Changes to a nanobody modelled against a Halobacteriovorax DUF1499 protein

The target was a DUF1499 domain-containing protein from Halobacteriovorax, possibly a single domain of it. The site lay mostly in its loops.

Target sequence: MKNLLLILLTATLVTSCIDTTEPMGLGISVKKLGKVSGFALKECYEKNCVNSQREITDEKQFIEPIKIVATKDIAYEKIMKIILKEEGINIANSTSNYIRAKQVLYGKLVTDIEFFFGQNKKVQMRAEMRGVPYDLGNSRRVLESIRFKFHQNDY

Starting nanobody (VHH) sequence: QVQLVETGGGSVQAGDSLTLSCAASERISSFYIIGWYRQVPGKEREPVAALDLKKGKTNYADSVEGRFTISRDNAKNTMYLRMSSLKPEDTAVYYCAAKKDYDSDNDYDYWGQGTQVTVSS

Modelled complex:
């Protein structure tokens, strides 16, 4: 933990991709977040990133999407409720089919978290900790936790 | 400044086919993604189809999957939307779009002016 925190702090002194609209934190530009083409979340930039639209054979960066059981609207509402109950996670931007949230750890480590309510009854997911190549699996864990909570109340 | 111009719109009957064309002022190969959107008056534009030119991957809205096909002809600097088995619900203004700057905030950087498609039952 101490060594990871020190590594993350030294990586943040590389100022490229700093998010000018965010509080003090390590990061990429918000221009590297969001949807592309109306069908996809943007590609991963850091090695710590996970994205459900990557090839399934990319075991380090692929993550299973959330499967929609009922409707997109119900799934959207469930994801929003889960995020609002999560300590240290806040909504940054949302539209009718897209949610962006931020997780802040130790007051300074920022992970961007995105959901796209897309085609084929899937909620596509992406998470990436800003400004570092390695996050000890945090981006994956936060998405897996939300997916687990999403399915706890299946009906 | 990229210009996109749609043609091929018109009125057709349910079940008919129609192909839209979109001429670009630049080579299609200079774009990362090309796509088609549609808009019914009073509603937001919705994505219809997209082609990722780097990966060769297509995406379609669920409502048009299996009926619509996006393509391009690099030699003619033109993208296409072939629409088959048209339904009254497909009635809209159709816009072509292109993304040249992958890192921009927008889904697409350049848009056409639109072409009307009307499908009567």
């Amino acid at each position: 933990m101490k060594n990871l925190l020190l590594i993350l702090l030294t990586a943040t002194l590389v100022t490229s991709c700093i998010d000018t609209t965010e509080p003090m934190g390590l990061g990429i530009s918000v221009k590297k977040l969001g949807k592309v083409s109306g069908f996809a979340l943007k590609e991963c930039y850091e090695k710590n990133c996970v994205n459900s639209q990557r090839e399934i054979t990319d075991e380090k960066q692929f993550i299973e999407p959330i499967k929609i059981v009922a409707t997109k609207d119900i799934a959207y509402e469930k994801i929003m409720k889960i995020i609002l109950k999560e300590e240290g996670i806040n909504i940054a931007n949302s539209t009718s089919n897209y949610i962006r949230a931020k997780q802040v750890l130790y007051g300074k480590l920022v992970t961007d978290i995105e959901f796209f309510f897309g085609q084929n009854k899937k909620v596509q997911m992406r998470a990436e900790m800003r400004g570092v190549p390695y996050d000890l699996g945090n981006s994956r864990r936060v998405l897996e936790s939300i997916r687990f909570k999403f399915h706890q109340n299946d009906y | 400044q990229v210009q996109l111009v749609e043609t091929g719109g018109g009125s057709v009957q349910a079940g008919d086919s129609l192909t839209l064309s979109c001429a670009a002022s630049e080579r299609i190969s200079s774009f990362y993604i090309i796509g088609w959107y549609r808009q019914v008056p009073g509603k937001e534009r919705e994505p219809v189809a997209a082609l990722d030119l780097k990966k060769g991957k297509t995406n379609y809205a669920d409502s048009v999957e299996g009926r619509f096909t996006i393509s391009r002809d690099n030699a003619k600097n033109t993208m296409y939307l072939r629409m088959s088995s048209l339904k009254p619900e497909d009635t809209a203004v159709y816009y072509c779009a292109a993304k040249k700057d992958y890192d921009s905030d927008n889904d697409y950087d350049y848009w056409g002016q639109g072409t009307q498609v009307t499908v009567s039952s």

Numbering is sequential along each chain, not by an antibody scheme. The site centred on the target stretch from K31 to E43, which the binder met with its three variable loops (CDR1, CDR2 and CDR3) and part of its framework. All structures and effects on binding were computed by a prediction model, so they are plausible guesses rather than measurements. Each candidate was made from and compared with the best design so far, and its changes were kept only if it fared better.

(1) For the Y102F/S104N variant, predicted binding deteriorated sharply. In CDR3, Y102 had rested against target V36 and E43 and hydrogen-bonded to the E43 backbone, whereas F102, lacking the hydroxyl, held no lasting contact. N104 only grazed target K42, to which the S104 backbone had bonded, and binder D103 lost its hydrogen bond to target Y45. Either change could have been responsible.

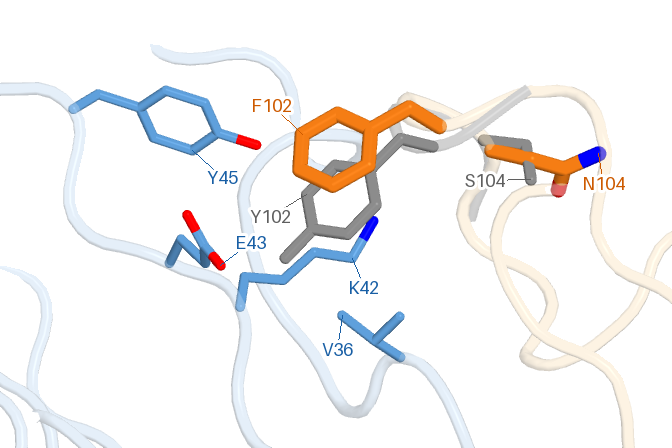
Y102F/S104N near target V36, K42, E43 and Y45, with old side chains gray, new ones orange and target residues blue. The close-ups each come from a single predicted structure, whose polar contacts are dashed; the text follows the consensus of the predictions, so the two can differ.

(2) The N59R/D107F changes greatly decreased the binder's predicted affinity. N59 in CDR2 had lain against target F39, and D107 in CDR3 had skimmed target K35 through G38. The candidate could not be placed reliably, leaving no contacts to explain the result.

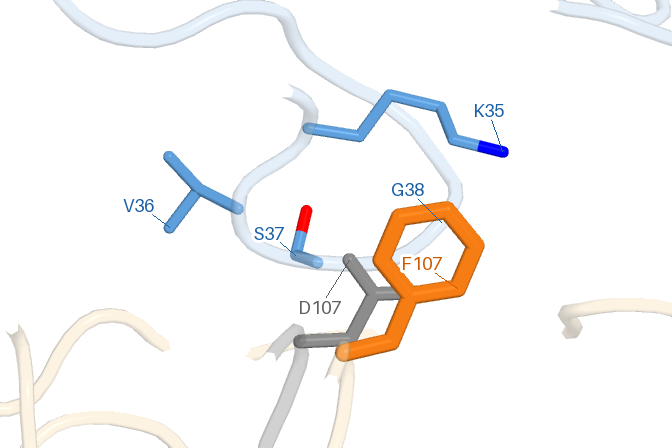
D107F beside target K35, V36, S37 and G38.

(3) When D107S was introduced into the starting design, modelled binding declined. Serine kept no persistent contact with the target stretch that aspartate had brushed. The negative charge may have been useful near target K35, although no salt bridge had been seen.

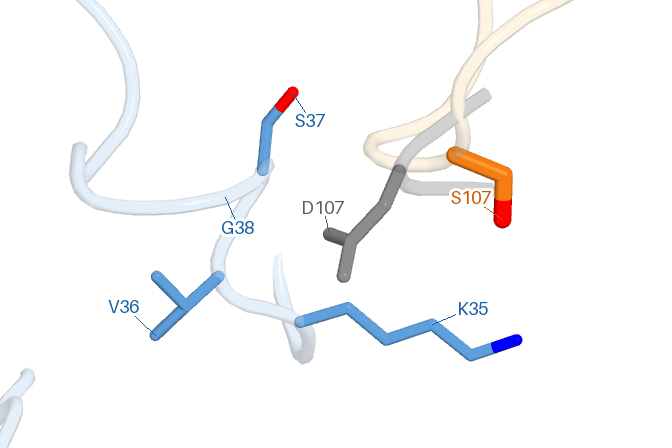
D107S beside target K35, V36, S37 and G38.

(4) For D107N, computed binding was lower. Asparagine, similar in shape to aspartate but neutral, also made no stable contact, again suggesting a role for the charge. Binder D103 exchanged its bond to target Y45 for a backbone hydrogen bond to target K32. Binder N106 settled against target K35, while I33 in CDR1 left target V36.

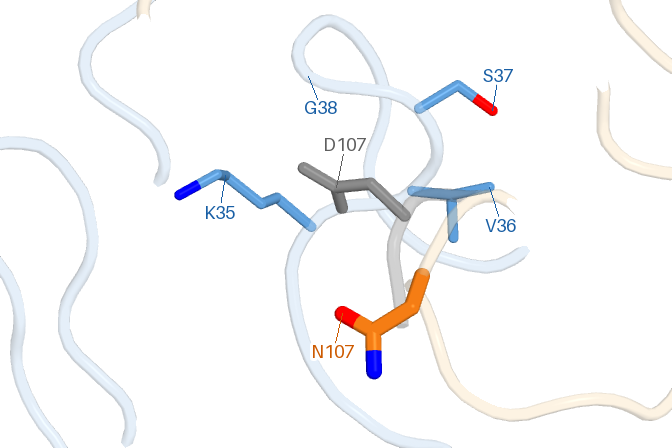
D107N beside target K35, V36, S37 and G38.

(5) For the Y102F/Y108H variant, binding probably deteriorated severely. F102 still leaned on target E43 but lost the bond to its backbone and the contact with target V36. In CDR3, H108 stayed against target S37 without the hydrogen bond that Y108 had made to its backbone. A new salt bridge from binder D103 to target K32 apparently did not compensate for replacing the tyrosines.

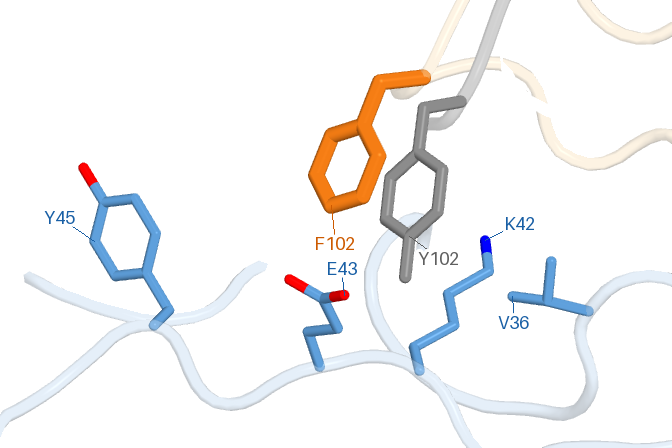
Y102F near target V36, K42, E43 and Y45.

(6) Within the binder, Y102P/D105S decreased the expected affinity. Proline, with neither the reach nor the hydroxyl of tyrosine, no longer engaged target V36 or E43, and binder D103 again lost target Y45. Position 105 in CDR3 remained peripheral, shifting from target V30 and K31 to the edge of K42. The loss of tyrosine was the likelier cause, though it was not isolated.

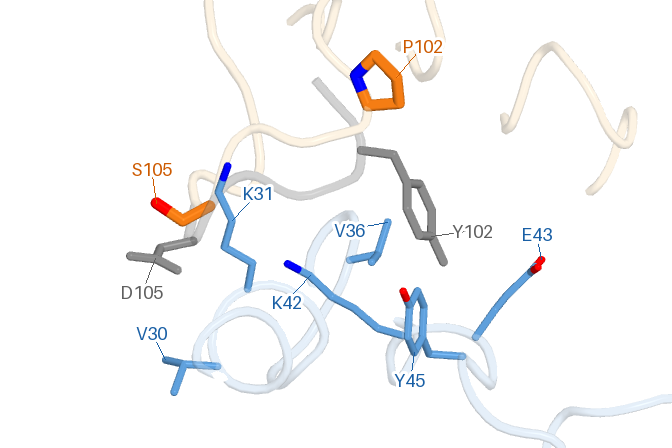
Y102P/D105S near target V30, K31, V36, K42, E43 and Y45.

(7) When D103E was introduced, predicted binding declined. Aspartate at this CDR3 position had hydrogen-bonded to target Y45, whereas glutamate merely brushed target K32. Since the charge was unchanged, the extra methylene presumably placed the carboxylate less favorably.

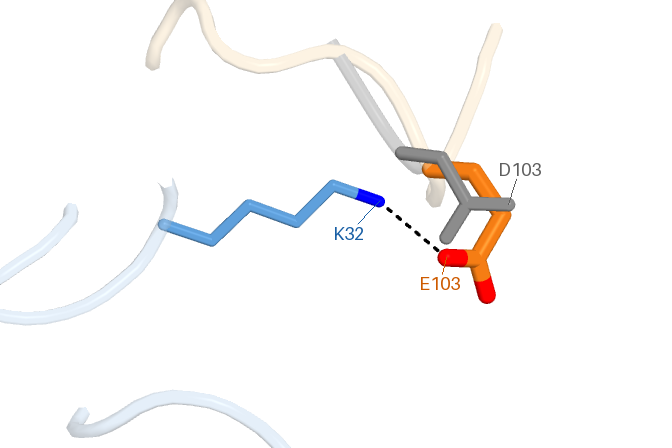
D103E near target K32, with the old binder laid onto the new pose.

(8) For Y102H/D107N, modelled binding was lower. H102 lay against target E43 and hydrogen-bonded to it but missed target V36, and N107 only skimmed target S37. The binder shifted, so that its Y37 bonded to the target G38 backbone and its N106 engaged target S37. Binder I33 left target V36 and S37, and binder K55 lost its salt bridge to target E43. D107N had been unfavorable alone, leaving the effect of histidine unclear.

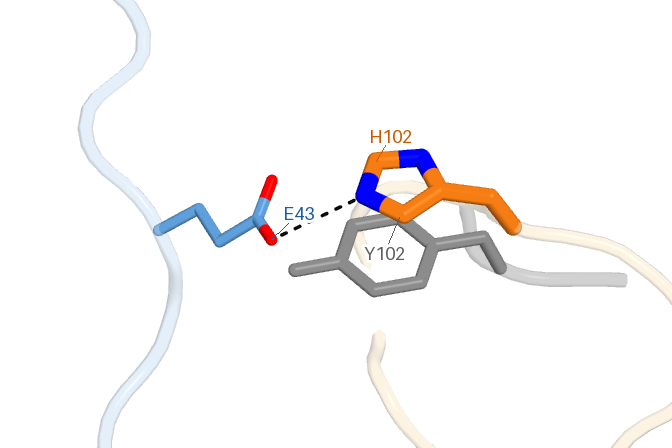
Y102H near target E43, with the old binder laid onto the new pose.

(9) For the Y102W variant, binding probably deteriorated. Tryptophan made only glancing contact with target E43 and Y45, losing the tyrosine's packing on target V36 and its bond to the E43 backbone. Binder D103 also lost target Y45. This lone change suggested that the position needed tyrosine's shape and hydroxyl, not simply an aromatic ring.

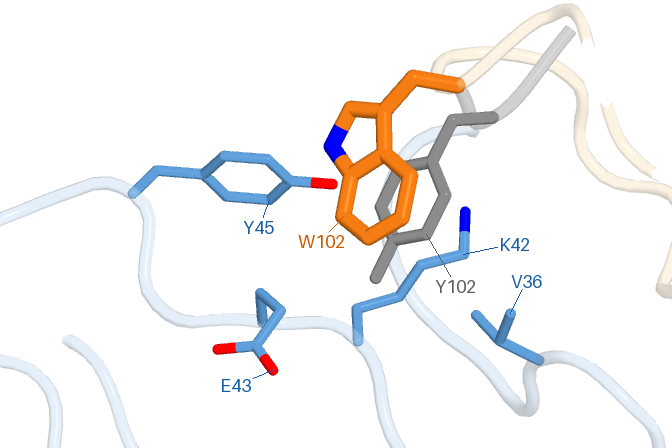
Y102W near target V36, K42, E43 and Y45.

(10) The A50F/D103V changes greatly decreased predicted affinity. A50 in CDR2 had sat against target F39, and D103 had bonded to target Y45. No dependable pose emerged. A phenyl ring in place of a methyl group may have crowded F39, but the changes could not be separated.

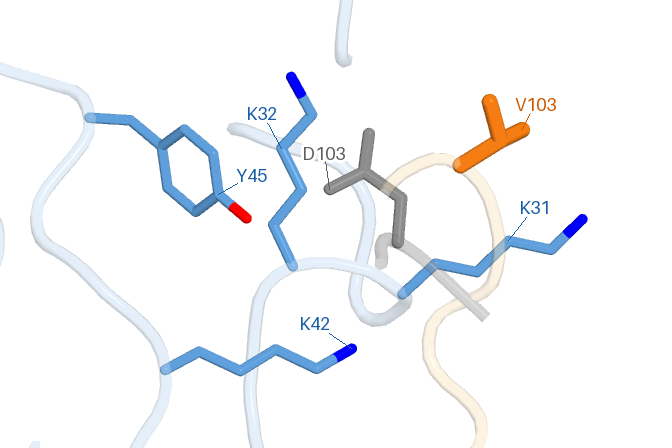
D103V near target K31, K32, K42 and Y45, with the variant laid onto the earlier design's pose.

(11) When N59Y was introduced, modelled binding improved. Asparagine had contacted only target F39, whereas tyrosine covered A40 as well. Its broad ring probably suited this nonpolar patch better than a small polar amide. This candidate became the best design so far.

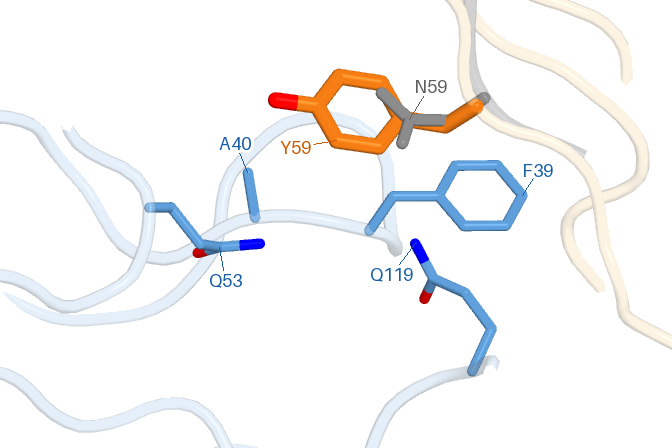
N59Y near target F39, A40, Q53 and Q119.

(12) For Y59N/S104G, computed binding was much lower. Restoring asparagine gave up target A40 while retaining F39, and G104 kept the backbone hydrogen bond to target K42. Binder K55 no longer lay against target E43, nor binder D107 against target S37. The reversion presumably explained part of the loss, and glycine may also have loosened CDR3. Y59 and S104 were retained.

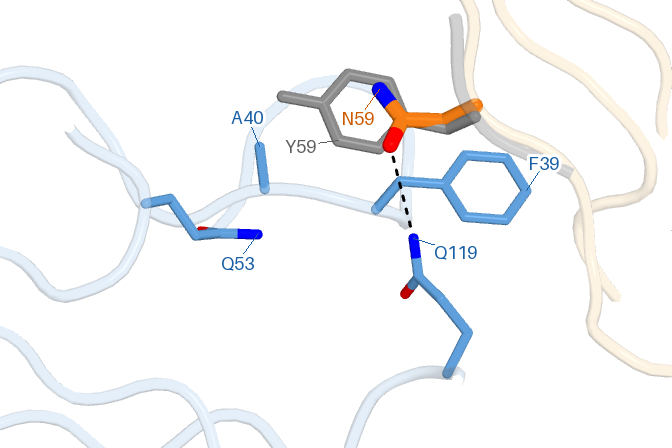
Y59N near target F39, A40, Q53 and Q119.

(13) For the K99L/D103F variant, binding probably improved. In the N59Y design, D103 had lain against target K32, forming a salt bridge with it and a backbone hydrogen bond to target K42. F103 kept only the packing on K32, plausibly with its ring along the lysine's hydrocarbon chain. In CDR3, L99 touched target V36 more lightly than K99 had, while binder Y108 regained its bond to the target S37 backbone. Removing a positive charge near this lysine-rich loop may also have helped. Neither change could be credited alone, and both were carried forward.

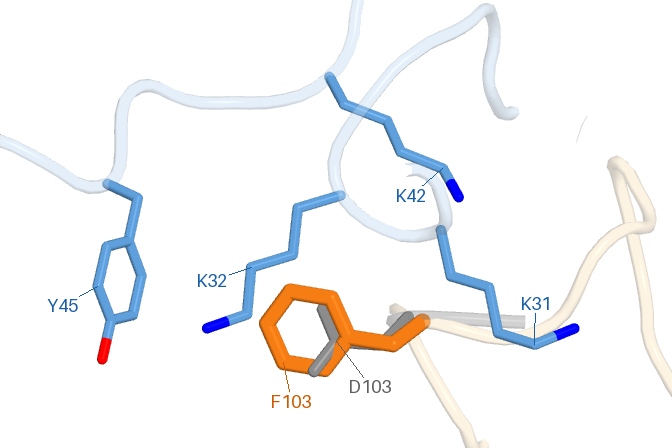
D103F near target K31, K32, K42 and Y45.

(14) Within the binder, A50I sharply decreased the expected affinity, and the complex could not be modelled with confidence. As with the earlier phenylalanine, a larger side chain had replaced the alanine against target F39, suggesting that little room was available there.

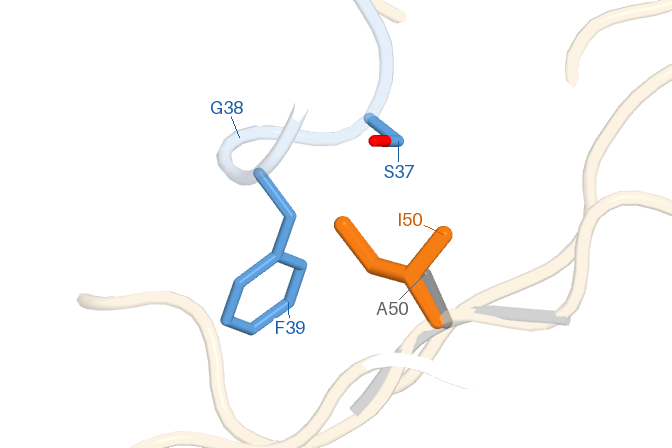
A50I near target S37, G38 and F39, with the variant laid onto the earlier design's pose.

(15) When Y108N was introduced into the best design so far, predicted binding declined steeply. Asparagine hydrogen-bonded to target S37 but lost the tyrosine's packing there and its bond to the backbone. Binder Y37 and D107 also formed bonds with target S37, yet binder K57, A61 and S104 lost their hold on target Q53, F39 and K42, respectively. The longer tyrosine may have kept the wider interface aligned.

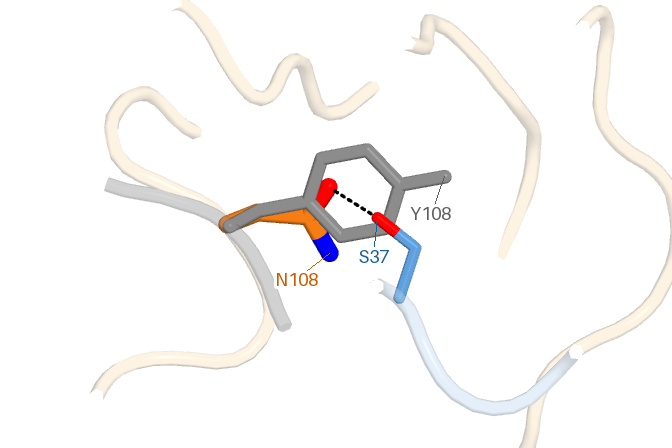
Y108N beside target S37.

(16) For K55M/D105W, modelled binding was far lower, and no reliable pose was found. K55 in CDR2 had lain against target E43 and formed a salt bridge that neutral methionine could not supply. D105 had only brushed target K31. The lost charge, the bulk of tryptophan or both could have been responsible.

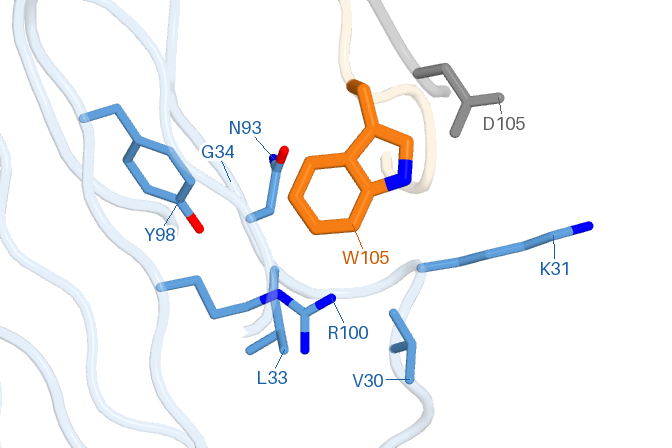
D105W near target V30, K31, L33, G34, N93, Y98 and R100.

The best design overall was candidate 13, carrying N59Y/K99L/D103F. It was predicted to bind far better than the starting design, with a moderately confident interface.

Final sequence: QVQLVETGGGSVQAGDSLTLSCAASERISSFYIIGWYRQVPGKEREPVAALDLKKGKTYYADSVEGRFTISRDNAKNTMYLRMSSLKPEDTAVYYCAALKDYFSDNDYDYWGQGTQVTVSS

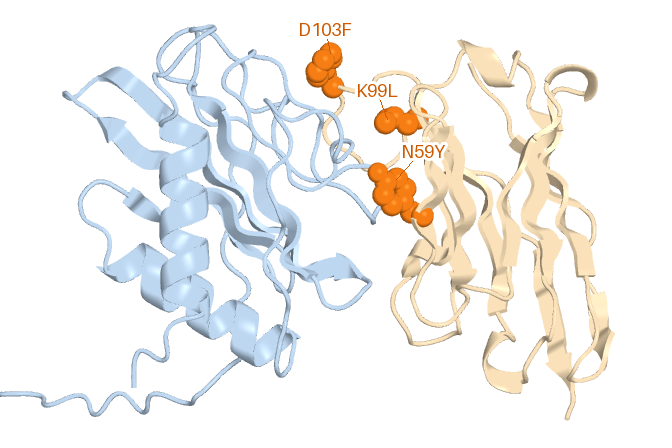
The final complex, with the target pale blue, the binder pale orange and side chains that differ from the start as orange spheres.

The predictions favored a binder that covered target F39 and A40 with tyrosine at 59 while keeping a small alanine at 50. In CDR3, they favored Y102 against target V36 and E43 and Y108 against target S37, each bonding to the target backbone. They also favored aspartate at 107 and, as a pair, L99 with F103, the latter against target K32. Binder K55 at target E43 and S104 at target K42 appeared worth keeping, although neither was changed alone. Binder I33, P47 and D62 lay against target V36/S37, G38/F39 and Q119, respectively, but were not varied. The changes to avoid, according to the predictions, were added bulk at 50, replacement of either of those CDR3 tyrosines, glutamate at 103 and loss of the charge at 107.